# Replacements in a minibinder against a calcineurin-like phosphoesterase

The target is a calcineurin-like phosphoesterase superfamily domain protein from unclassified Chloroflexota.

Target sequence: MTLWAIVSDIHGRGDRLARVLADAQSLRAERVLALGDIASPVALDMLQAVDAEYVFGNWEASGLRGQRAPYRGWIARWPAQFRADGFLAAHASPVWPPKLSIAHVVEHLRSNNLHWSALFPSIRHSEEARWAAFAELDAEDISVFFHGHTHVQEAWRWPPGGAPSHIPGSAGELTLDAAARWLIGVGSVGEPHDGAGAAYALYDTAARLLRWRRV

Starting binder sequence: MSVQEVIEKLNELFEDGSIDVNSPEYIELKNAHYDILFNNPELLRGLSDDELTKFSRLYSQIQRLEDEQ

The two are predicted to dock like this:
Amino acid sequence: MTLWAIVSDIHGRGDRLARVLADAQSLRAERVLALGDIASPVALDMLQAVDAEYVFGNWEASGLRGQRAPYRGWIARWPAQFRADGFLAAHASPVWPPKLSIAHVVEHLRSNNLHWSALFPSIRHSEEARWAAFAELDAEDISVFFHGHTHVQEAWRWPPGGAPSHIPGSAGELTLDAAARWLIGVGSVGEPHDGAGAAYALYDTAARLLRWRRV
Amino acid sequence: MSVQEVIEKLNELFEDGSIDVNSPEYIELKNAHYDILFNNPELLRGLSDDELTKFSRLYSQIQRLEDEQ
């Protein structure tokens, strides 16, 4: 039983991250997971202070050589995906090339003449990306997937024997029924595209209860 | 063009409202931003935290425009 605070796309806004972490603490979050695009030393220090877990985003992968000491060596070890009891998380998509580490992302894209969206697609704007994500969840028998990157709080639910349906972040909270497969956008702390306030998500793994938060 | 100039000029375009993604000015600034990030990210080490925040937020704004295309 774990209450996770899942934050993403901070883009250097330590002021907003401070509000998010205070809100999560007041609601008794036990663990913090950061889905990348963090950017600043202040935000990195705050996340270290709460012993967060990490995945890298396109910002970290693109600019790894631009990270300052002492952060670069640490960020270089961040995985593309994080697996917890009851969910998978990644910056953009559950689809990721086997063995592609953060240090090799830029060369991979360059050598194959690929746009950055080949590795960090938009589940929000690309139906193809959504179906690829659902296919991956089905193949790996994963029920719940959290992502950042889109800067929008929203969900897609794929029930057995049915079609995927969209649920907007205005729903506020959802019980993520175990029979369906779920793609959950947690929104952006630093630059939400779907309204005012720093956005993040709380997830109770035992209750399967998602709460979208704004502060 | 310096990193600071790229930040300033892109911020002006985004503050002016609608962006013509096909305009030569936008394309030039987007490519300069991408060149800094993908080819010369060491230049980011010299930025203040405020400049780094602005640069990172511009990256997300550019990505939003591309995803919406």

All structures and outcomes here are computed predictions, with no experiment behind them.

## L37Y, F55V and R64Y

In the starting design, our first incumbent, binder L37 in helix 2 rests against target W59 and S62. In helix 3, F55 also meets target W59, and R64 lies against target H193.

The variant is predicted to be very harmful. Each new side chain keeps a partner, but Y37 loses target S62, and binder L52 leaves target W59. Poorer packing around this tryptophan is a plausible cause.

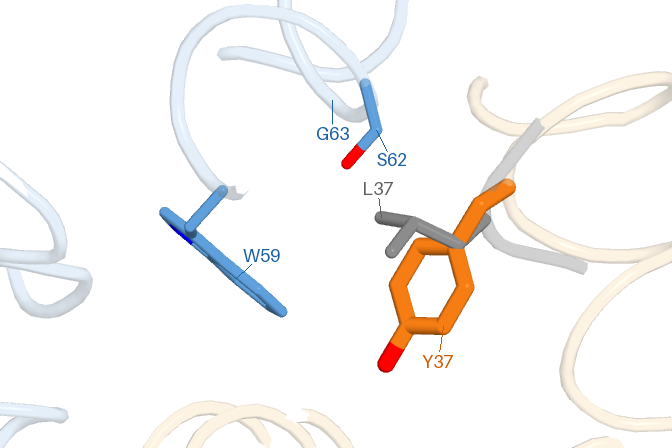
L37Y beside target W59, S62 and G63, with the old side chain gray, the new one orange and target residues blue. Dashes in these pictures mark polar contacts in a single prediction; only those that persist from model to model count as bonds in the text.

## Y34L and R45I

Both replacements fall in helix 2. Binder Y34 hydrogen-bonds to target W116. Binder R45 bonds to the backbone of target R65, touches G66 and R68, and sits near the like-charged R72.

This pair is predicted to be harmless, leaving quality about level, and is not adopted. L34 has no lasting contact, and I45 touches only target G66. Either the lost bonds matter little, or relief of charge repulsion offsets them.

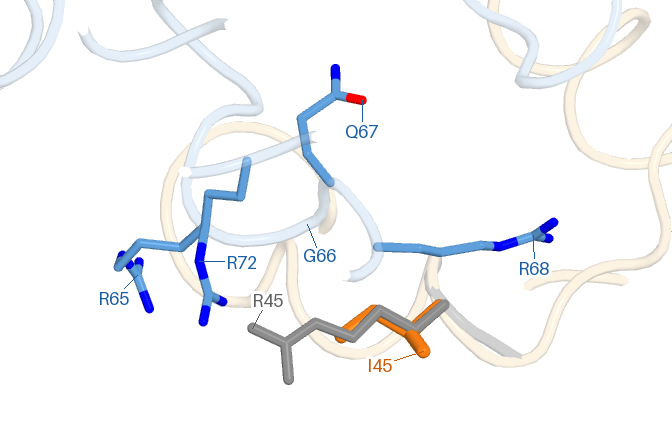
R45I beside target R65 through R68 and R72.

## E42K and L47I

Binder E42 in helix 2 forms a salt bridge with target R65. L47, in the following loop, hydrogen-bonds through its backbone to target R68.

The prediction is that these replacements are severely harmful. No reliable binding arrangement emerges, so new contacts cannot be read. Lysine would put a positive charge against the target arginine, though the branched isoleucine might also disturb the loop.

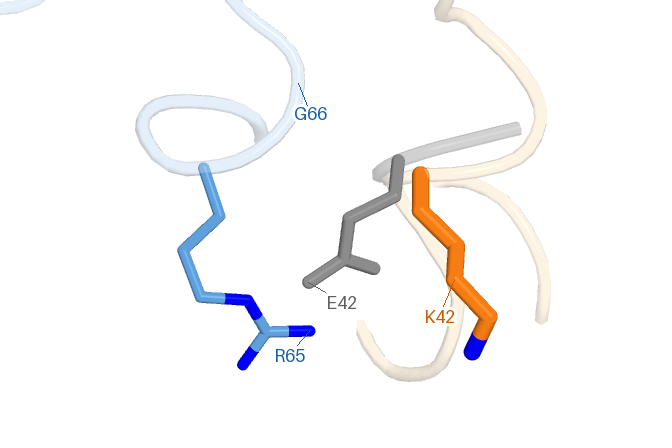
E42K near target R65 and G66, with the variant superimposed on the earlier pose.

## L47H and R57E

This variant alters binder L47, whose backbone meets target R68, and helix 3 residue R57, which pairs with target E191 despite lying near target R13.

It is predicted to be highly harmful, and the binder's placement becomes uncertain. Glutamate might suit target R13, but it would probably turn the attraction to E191 into repulsion. The histidine's share cannot be separated.

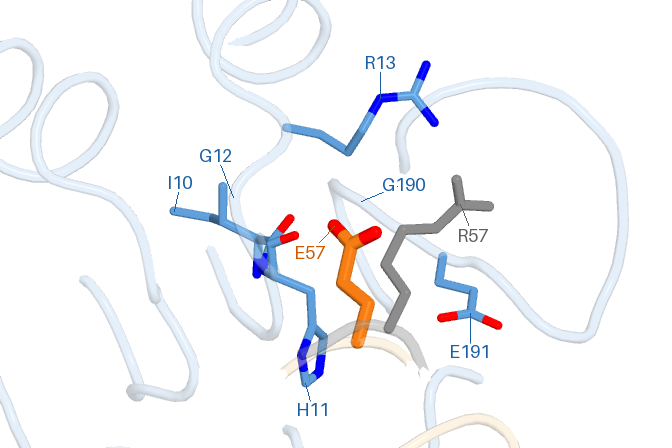
R57E near target H11, R13 and E191, with the variant overlaid on the earlier pose.

## R64D and E68D

Near the end of helix 3, binder R64 lies against target H193, while E68 only grazes target H125.

Shortening both to aspartate is predicted to be very harmful, and the complex cannot be modelled with confidence. Aspartate has little reach and favors helices poorly, so two of them may weaken this end of the binder.

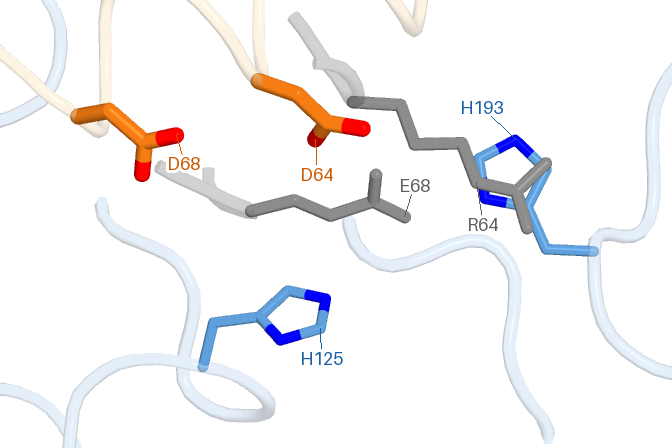
R64D and E68D near target H125 and H193.

## N40G, E42R and R64L

Binder N40 in helix 2 brushes target R65, the salt-bridge partner of binder E42. R64 contacts target H193.

Together the replacements are predicted to be strongly harmful, with no dependable docking. As with E42K, a positive charge facing target R65 is a suspect, but glycine could also loosen the helix, and leucine might fit H193 poorly.

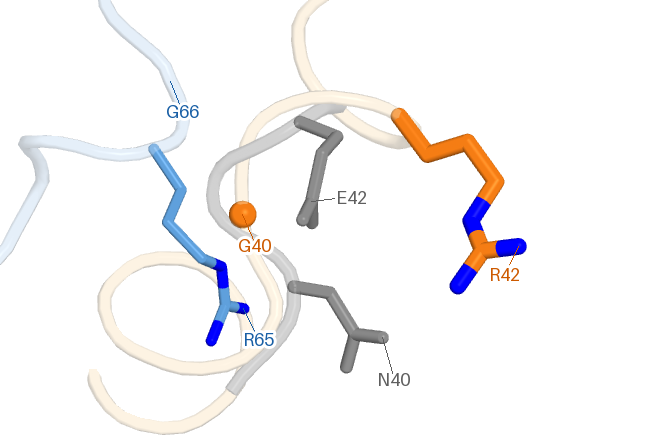
E42R and N40G near target R65 and G66, with the variant superimposed on the earlier pose.

## E66R and E68V

Binder E66 in helix 3 hydrogen-bonds to target H115 and W116 and leans on the tryptophan. E68 makes only glancing contact with target H125.

The variant is predicted to be greatly harmful. R66 merely skims target H115, V68 has no stable partner, and binder Q63 loses target N58 and W116. Arginine cannot accept hydrogen bonds as glutamate does, which may unravel this patch despite gains elsewhere.

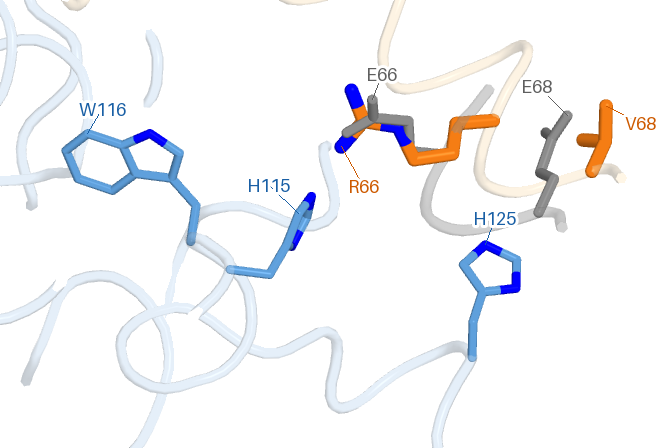
E66R and E68V near target H115, W116 and H125.

## S48W and F55Y

Binder S48, in the loop before helix 3, lightly touches target R68. F55 packs against target W59.

These replacements are predicted to be harmful, though less so than the earlier setbacks. W48 finds no consistent partner, Y55 stays on target W59, and binder F38 loses target S62. The added bulk apparently buys nothing, but the contacts do not clearly explain the decline.

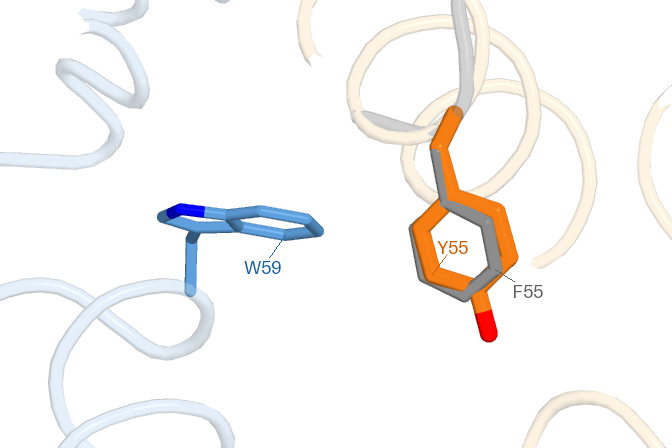
F55Y beside target W59.

## L37Q, R45Q and Q61N

Binder L37 rests on target W59 and S62. R45 bonds to the backbone of target R65, close to the positive R72. In helix 3, Q61 hydrogen-bonds to target E191.

This variant is predicted to be helpful and becomes the incumbent. Q37 keeps leucine's packing and adds hydrogen bonds to target S62 and the W59 backbone. Q45 retains the R65 bond, adds one from its own backbone to target R68, and sheds the positive charge. N61 bonds to both target E191 and H193. Neutral amides can donate and accept hydrogen bonds, which seems to suit these sites, although no single replacement can be credited.

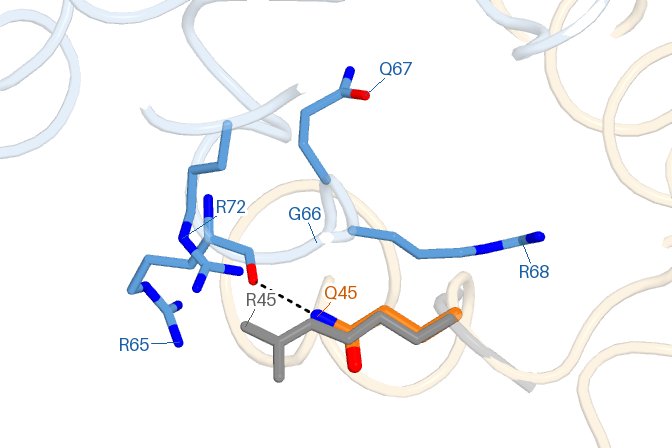
R45Q beside target R65 through R68 and R72.

## N61S and Q63K

In the new incumbent, binder N61 bonds to target E191 and H193, while Q63, also in helix 3, only grazes target N58.

The pair is predicted to be very harmful. S61 holds no contact, and K63 bonds to the backbone of target H149. Binder S60 gains bonds, but Q37 loses its bond to target W59. Serine may be too short for position 61, or lysine may shift the helix.

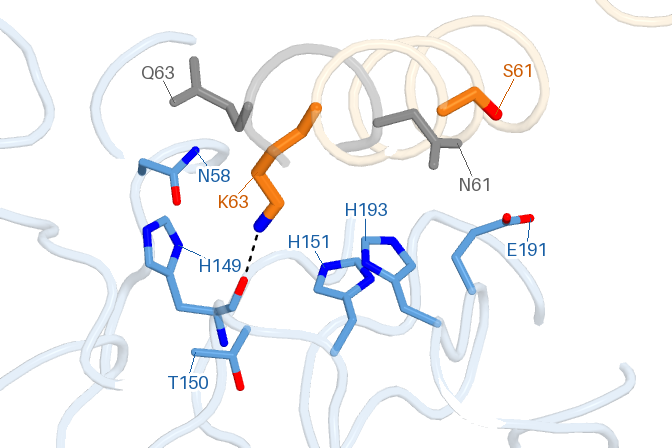
Q63K and N61S near target N58, H149, H151, E191 and H193.

## S56I and R64N

Binder S56 in helix 3 nestles against target H11 and W59, bonding to H11 through both side chain and backbone. R64 lies on target H193.

The prediction is again severely harmful, with no trustworthy placement of the binder. Isoleucine lacks the hydroxyl and probably crowds this site. However, every variant that replaces R64 fares badly, so that change may contribute too.

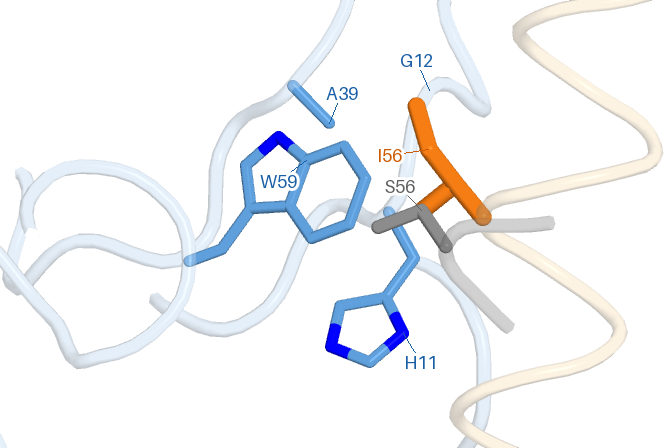
S56I beside target H11, G12, A39 and W59.

## P41S and D49E

Binder P41 in helix 2 sits against target G63 and R65. In the incumbent, D49 in helix 3 only brushes target P41 and V42.

The variant is predicted to be helpful and takes over as incumbent. S41 keeps target G63 and bonds to the G66 backbone, which proline's side chain cannot do. E49 bonds to target S40 and the V42 backbone while packing against V42, and binder L52 gains target S40. Added polarity at one position and added reach at the other probably improve the fit.

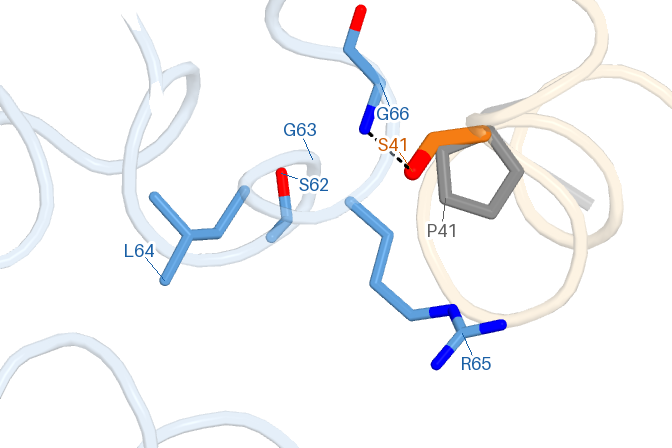
P41S beside target S62 through G66.

## Q37G, S41A and E49D

Binder Q37 bonds to target W59 and S62, S41 to target G66, and E49 to target S40 and V42.

Trimming all three is predicted to be highly harmful. G37 scarcely reaches the target, and A41 keeps G63 but loses its bond. D49 instead touches target P41 and forms a salt bridge with target R68. Since earlier incumbents tolerate aspartate here and lack the bond at 41, the glycine is the likeliest culprit, though it is not tested alone.

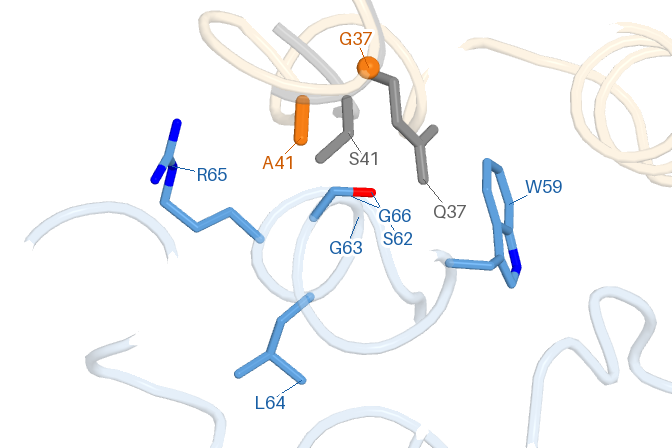
S41A and Q37G beside target W59 and S62 through G66.

## S41Q and L52Q

Binder S41 fits against target G63 and G66, and L52 in helix 3 rests on target S40 and W59.

The two glutamines are predicted to be very harmful, and the binding arrangement is no longer clear. One may be too long for the space at 41, while the other puts a polar group against the target tryptophan.

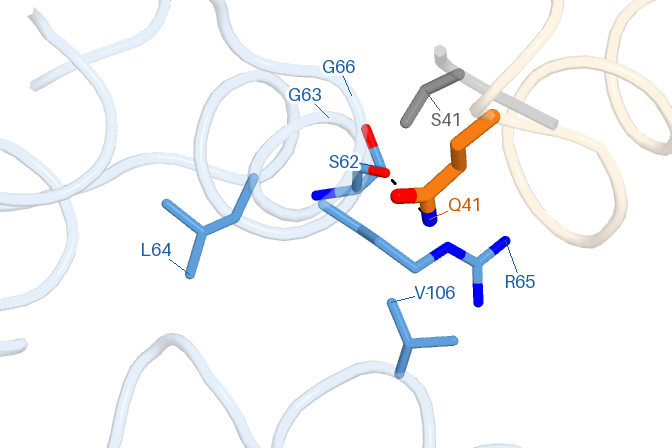
S41Q near target S62 through G66 and V106.

## Y34Q and E49R

Binder Y34 hydrogen-bonds to target W116, and E49 to target S40 and V42.

This variant is predicted to be strongly harmful. Q34 has no persistent contact, R49 just skims target V42, and binder Q45 loses its bond to target R65. Because losing Y34 is tolerated in the variant carrying Y34L, the charge reversal at 49 is the more probable cause.

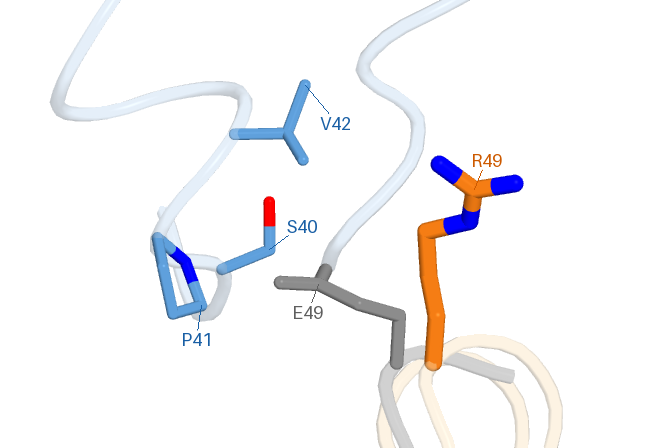
E49R beside target S40, P41 and V42.

## What this target wants from a binder

The best design carries L37Q, P41S, R45Q, D49E and Q61N. Its interface is modelled with confidence and predicted to be far better than the starting one.

Final binder sequence: MSVQEVIEKLNELFEDGSIDVNSPEYIELKNAHYDIQFNNSELLQGLSEDELTKFSRLYSNIQRLEDEQ

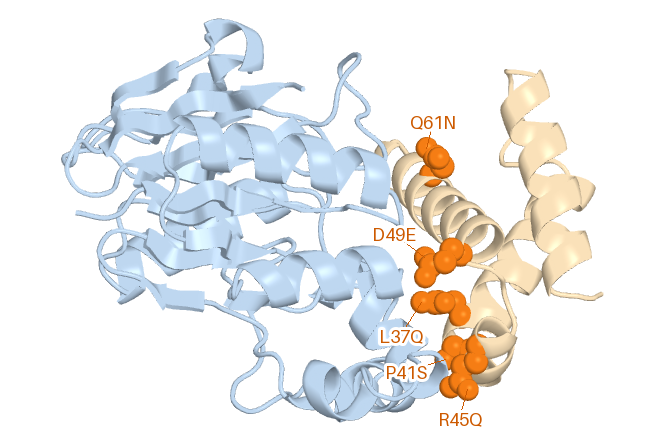
The final complex, with the target pale blue, the binder pale orange and side chains that differ from the start as orange spheres.

Because replacements come in groups, the preference at each position is an inference. The predictions favor nonpolar binder L44, L52 and F55, together with Y59, around target W59, and a small hydroxyl at 56 beside target H11. Along the target stretch from W59 to R68, they favor neutral hydrogen-bonding side chains: glutamine at binder 37 and 45, and serine at 41.

Charge appears to matter locally. The predictions favor glutamate at binder 42 for target R65, at 49 for target S40 and V42, and at 66 for target H115 and W116. They also favor keeping binder R57 and N61 against target E191, and R64 against target H193. They disfavor reversing these charges, putting glycine at 37, enlarging 41 or 56, and making the nonpolar contacts with target W59 smaller or more polar.